User: The target is the DNA repair protein RecO from Erysipelotrichaceae.

Target sequence: MNSEYCAIVISYREYREHDAIIKLLDENGTISSLIARGVQKINSKNAAGCQQFTYGRYFVNERQSTVLHSLCSAECLRTYRDIREDLYMQSIASYMCEVIEKSDFEENAFPLLKTMLEHLSKKEQPFGVLCLFQAIVNRMHGIEPCVEGCVHCGTTKRIASISVQAGGFLCQSCMRMEDQLHTVERLKKFRLLVKAHLEHISLVLESACFDFDDFLIQYCFFAEYAGVSVKSIRFLKHLYALHIDKT

Starting binder: RRERRRRRALRRILESGNPELYQILVDLIKAWLKDEKEKIEELKKELEEFGVNGDDFMYVLVDGPPYDFDE

Model: All structures and binding effects described here are predicted, not measured.

User: What does the binder mutation Y67F do?

Model: It is predicted to be neutral, so the starting design stays. In the binder's C-terminal loop, Y67 only grazes target I159 and K188. Without the hydroxyl, F67 settles against target E148, G149, T156, I159 and F169, but these added contacts bring no clear gain.

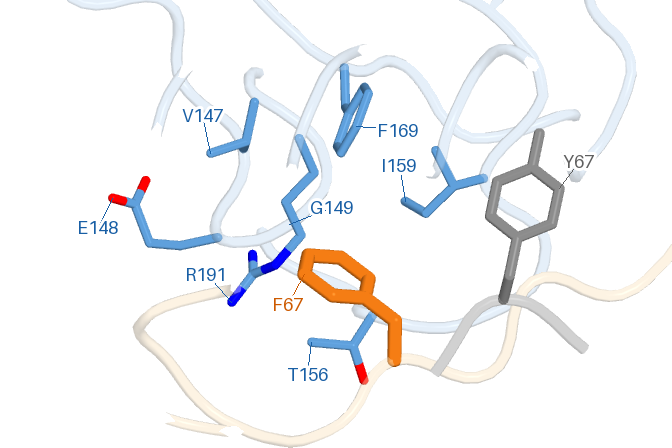
Y67F near target E148, I159 and F169, with the old side chain gray, the new one orange and target residues blue. The close-ups each come from a single predicted structure, whose polar contacts are dashed; a bond that most other predictions lack is treated as absent in the text.

User: What about R11M, D63P and F69W together?

Model: This variant is a poorer predicted binder and is dropped. In helix 1, M11 rests against target E199, which R11 hardly reaches. In the loop, W69 extends the contact of F69 with target I159 to F169, V184, L187, K188 and R191, while P63 loses the backbone hydrogen bond from D63 to target R191. Proline's constrained backbone may outweigh the extra packing, though no mutation is isolated.

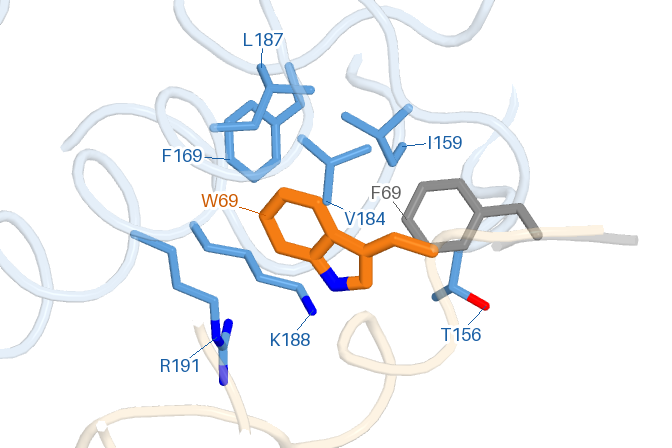
F69W with target I159, F169, V184 and L187.

User: How does L33R fare?

Model: It is predicted to be very harmful and is not kept. L33, in helix 2, nestles against target K188, K189 and A208, whereas the arginine variant cannot be placed reliably on the target. A positive charge beside two lysines is a plausible cause.

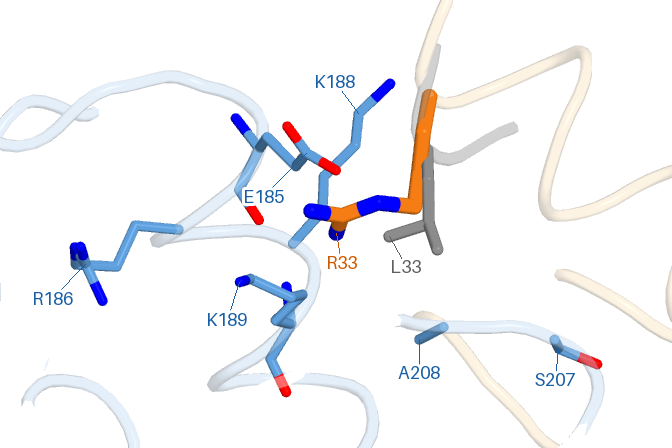
L33R laid onto the earlier pose, near target K188, K189 and A208.

User: And K30N with P65R and E71D?

Model: Predicted affinity is lower, so the starting design stands. In helix 2, N30 replaces packing against target S207 with a hydrogen bond to its backbone. At the binder's end, D71 forms a salt bridge with target R158, where E71 only brushes K157. However, R65 gives up the proline's contact with target T156, and binder D63 loses its backbone bond to target R191. A less well anchored loop may be the cost.

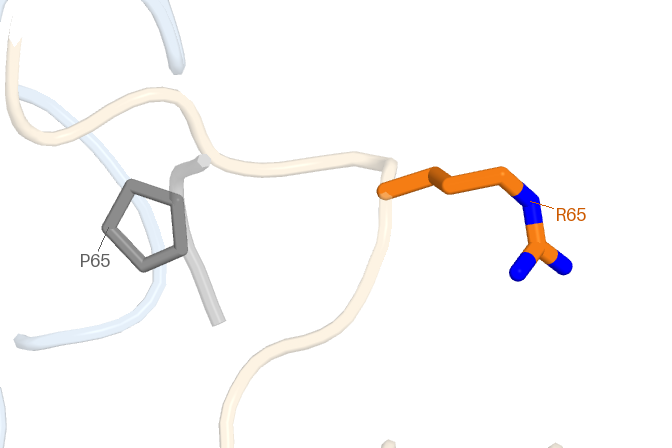
P65R, with no target residue close enough to be drawn.

User: What happens with Y22H?

Model: It is predicted to be beneficial, and this variant becomes the best design so far. Y22, in helix 2, lies against target L203 and E206 and hydrogen bonds to E206 and the backbone of S202 and L203. H22 touches all three but keeps only the E206 bond. Binder L14 gains contact with target L203, while binder I29 and L33 lose target L203 and K189, respectively. The shorter side chain may simply fit better, despite making fewer hydrogen bonds.

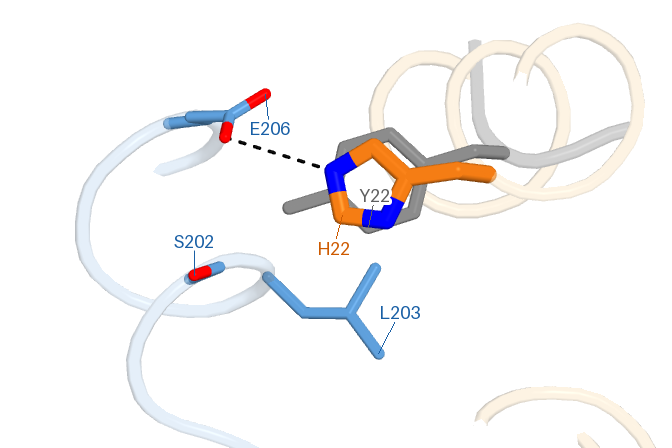
Y22H beside target S202, L203 and E206.

User: Building on that, what do E3K, Y59F and D70N do?

Model: Together they are predicted to be harmless, but are not carried forward. In helix 1, K3 turns a salt bridge with target K195 into a pairing of like charges. In helix 4, F59 loses the backbone hydrogen bond that Y59 makes to target R191. Neither D70 nor N70 holds a stable contact. The lost interactions therefore seem to contribute little.

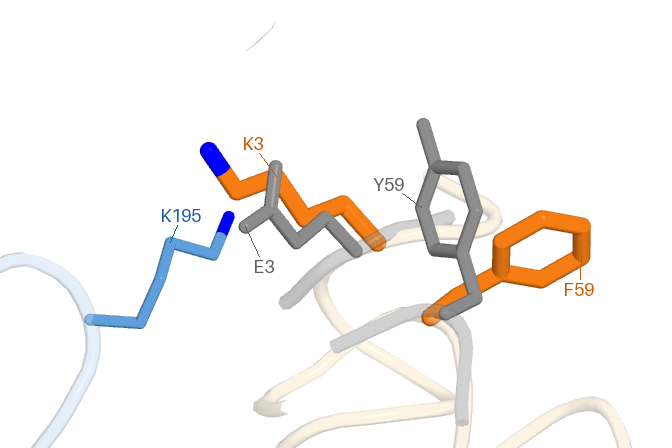
E3K and Y59F, shown with target K195.

User: How about L33Y, V62I and D68E?

Model: The calculation strongly disfavors this variant, and it is discarded. Y33 retains the leucine's contacts with target K188 and A208, adding K189, L192 and a backbone hydrogen bond to K188. I62 bonds through its backbone to target R191, which V62 only skims, as binder Y59 loses that bond. E68, unlike the unengaged D68, pairs with the target backbone at T156, R158 and I159. These gains do not explain the result. Tyrosine may be too bulky at position 33, but it is not tested alone.

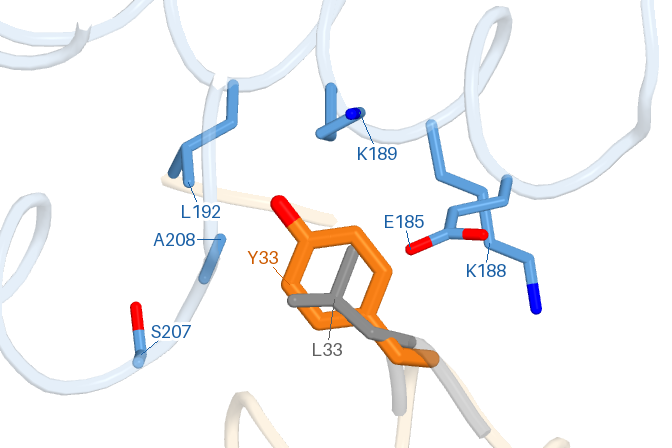
L33Y among target K188, K189, L192 and A208.

User: What does V26K do?

Model: Predicted affinity is much lower, so valine stays. V26, in helix 2, sits against target L203, E206 and S207. K26 loses L203, and packing also disappears between binder L14 and target L203 and between binder H22 and target E206. Even with a glutamate nearby, this spot appears to prefer a compact nonpolar group.

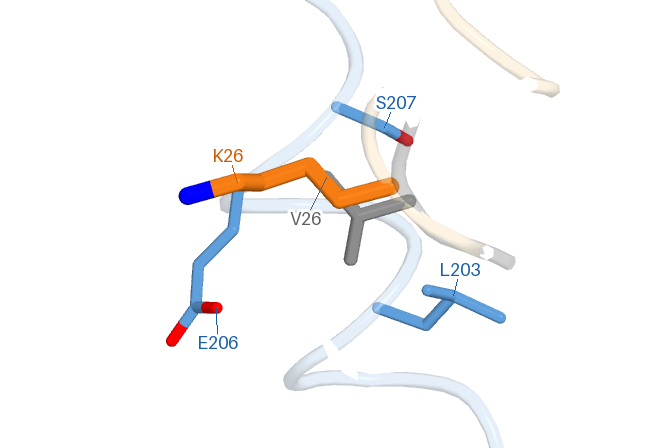
V26K with target L203, E206 and S207.

User: And V62L?

Model: This mutation is predicted to be neutral and is not adopted. V62, in helix 4, lightly touches target R191 and L192, while L62 makes a backbone hydrogen bond to R191. Binder R7 and I29 gain contacts, but binder Y59 loses its bond to target R191 and L61 leaves target L192, so the changes may cancel.

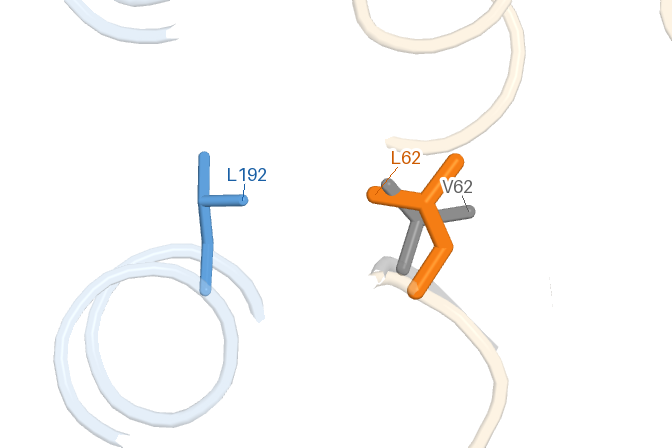
V62L next to target L192.

User: What about H22F?

Model: Predicted affinity is about the same, and H22 remains. F22 covers the same target residues, S202, L203 and E206, without the hydrogen bond to E206, so that bond looks dispensable. Since histidine and phenylalanine do similarly well, tyrosine's drawback may be its projecting hydroxyl.

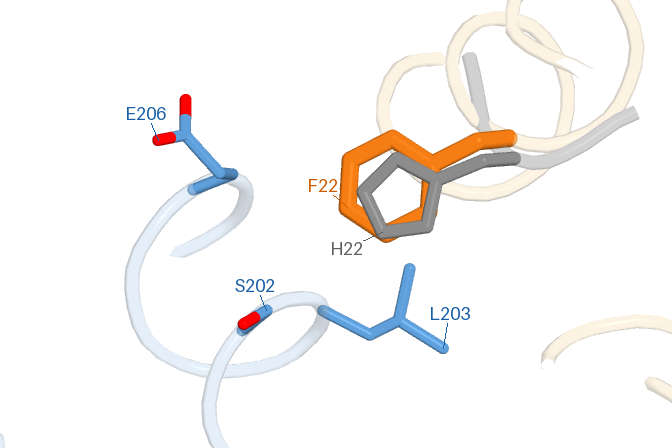
H22F beside target S202, L203 and E206.

User: How do K30Q, L61E and Y67S fare?

Model: They are predicted to be deleterious as a set and are left behind. Q30 keeps the contact with target S207 and adds a hydrogen bond to the E206 backbone. But E61 abandons the leucine's seat on target L192, K195, A196 and H200, S67 loses the ring's contacts with target I159, F169 and K188, and the binder shifts. Removing two hydrophobic anchors is the likely cause, though their shares cannot be separated.

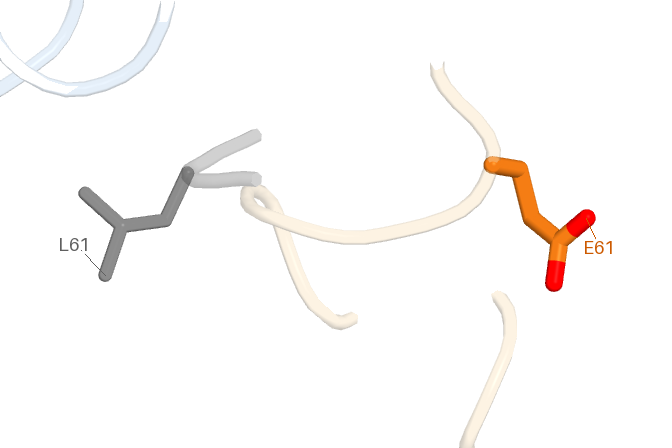
L61E, with no target residue near enough to be shown.

User: What is the effect of V26S?

Model: It gives a poorer predicted binder, so V26 is retained. S26 touches target E206 and hydrogen bonds to S207, but loses the valine's contact with L203. Binder L14 and H22 lose the same packing as with V26K. A new polar bond apparently cannot replace valine's nonpolar fit.

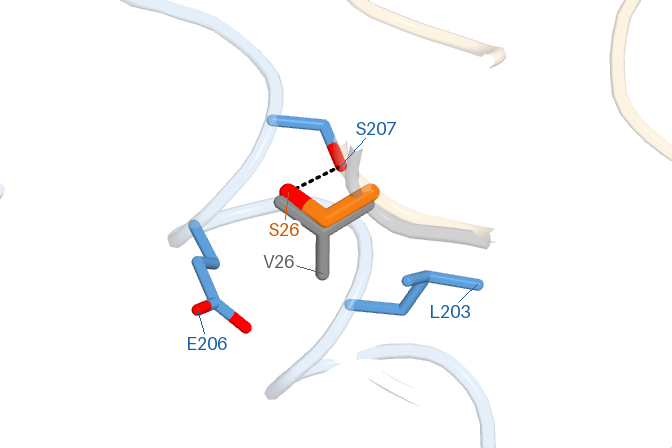
V26S with target L203, E206 and S207.

User: And I29S, K30R and D70T?

Model: This combination is predicted to be very harmful and is set aside. I29, in helix 2, presses against target S207, which S29 scarcely reaches. R30 keeps its own S207 contact and bonds to the backbone of target E206, while T70 is as unengaged as D70. Binder H22 also loses its packing against target S202, L203 and E206, suggesting that the mutations unseat helix 2, perhaps through the loss of isoleucine's bulk.

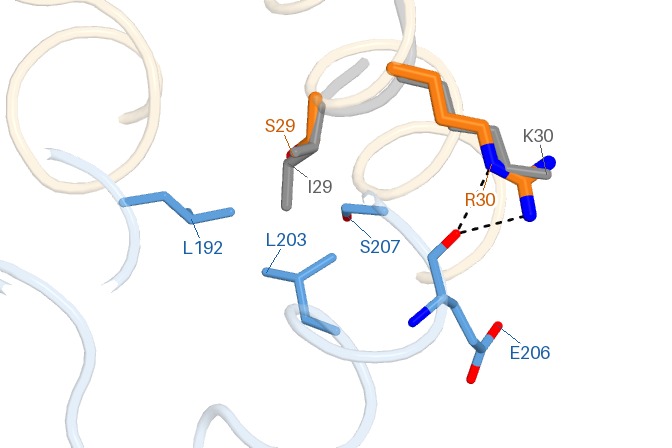
K30R and I29S near target L203, E206 and S207.

User: What about H22D, K30E and L61Q?

Model: Predicted affinity is far lower, and none is kept. The old residues contact target S202, L203, E206 and S207 and the patch around H200, but the variant has no dependable placement from which to read new contacts. Two added acids near target E206, plus a polar replacement for leucine, could all contribute.

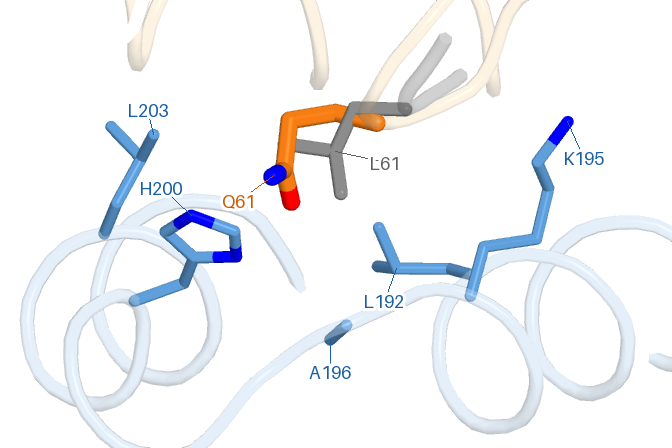
L61Q with target L192, K195, A196 and H200.

User: What do P66G, Y67F and D70Y do?

Model: The calculation favors this variant, which becomes the best design so far. G66 trades proline's packing against target T156 for backbone hydrogen bonds to T156 and K157. F67 keeps target I159 and F169, leaves K188 and adds E148, T156 and R191. Where D70 has no lasting contact, Y70 lies against target R158, I159, A160, L181, V184 and L187 and hydrogen bonds to the backbone of I159 and H182. Binder D68 also pairs with the target backbone.

Glycine's flexibility may let the loop lie along the target while tyrosine covers a largely nonpolar patch. Y67F alone is neutral in the starting design, but no single mutation can be credited here.

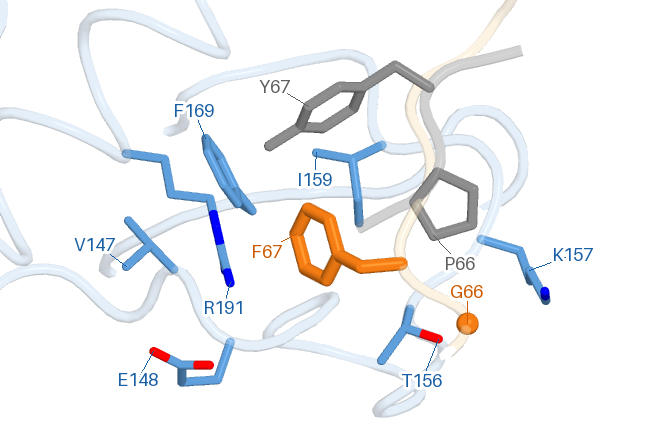
Y67F and P66G near target T156, K157, I159 and F169.

User: From there, how does F69M fare?

Model: It is predicted to be harmful, so F69 stays. That ring rests on target I159, F169, V184, L187 and K188. M69 keeps the first two but moves toward target E148 and T156, pairing its backbone with R158 and I159. Binder G66 loses its hydrogen bonds and F67 leaves target E148, suggesting that an aromatic ring at 69 helps hold the loop in register.

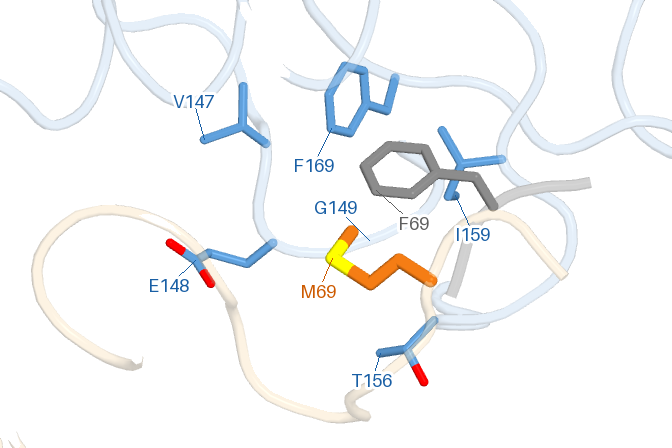
F69M among target E148, T156, I159 and F169.

User: And L14I?

Model: It is predicted to be neutral, and L14 is kept. Both side chains reach from helix 1 to target L203, which seems to accept either branching pattern.

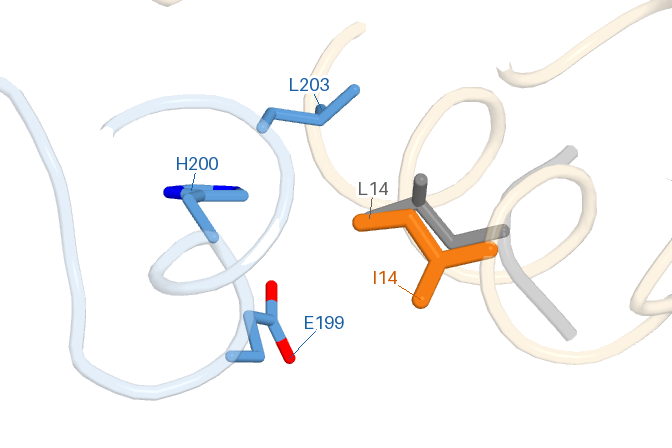
L14I near target E199, H200 and L203.

User: Which design is best overall?

Model: The one carrying Y22H, P66G, Y67F and D70Y. It is a far better predicted binder than the start, and its interface is modelled with confidence.

Final binder: RRERRRRRALRRILESGNPELHQILVDLIKAWLKDEKEKIEELKKELEEFGVNGDDFMYVLVDGPGFDFYE

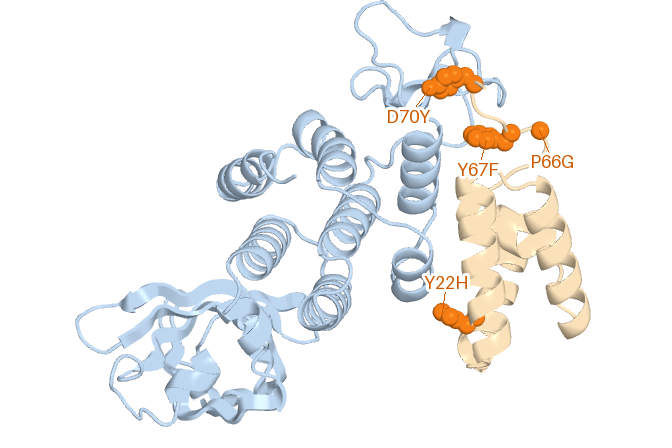
The whole final complex, with the target pale blue, the binder pale orange and side chains that differ from the start as orange spheres.

User: What does this target want from a binder?

Model: The predictions favor close, mostly nonpolar packing of helix 2 against target K188 and the stretch from S202 to A208. That means histidine or phenylalanine at binder position 22, valine at 26, leucine at 33 and probably isoleucine at 29. Leucine at 61, against target A196 and H200, also appears useful, although the evidence for 29 and 61 comes from combined mutations.

In the C-terminal loop, they favor G66 together with aromatic residues at 67, 69 and 70. These rings cover the target surface around I159, F169, V184 and L187, while the loop's backbone hydrogen bonds along target T156 to I159.

They disfavor lysine or serine at 26, arginine at 33 and methionine at 69, as well as combinations that make 29 or 61 polar or put tyrosine at 33, proline at 63 or arginine at 65. Conservative swaps at 14 and 62 are tolerated, and extra contacts or salt bridges do not by themselves ensure higher predicted affinity.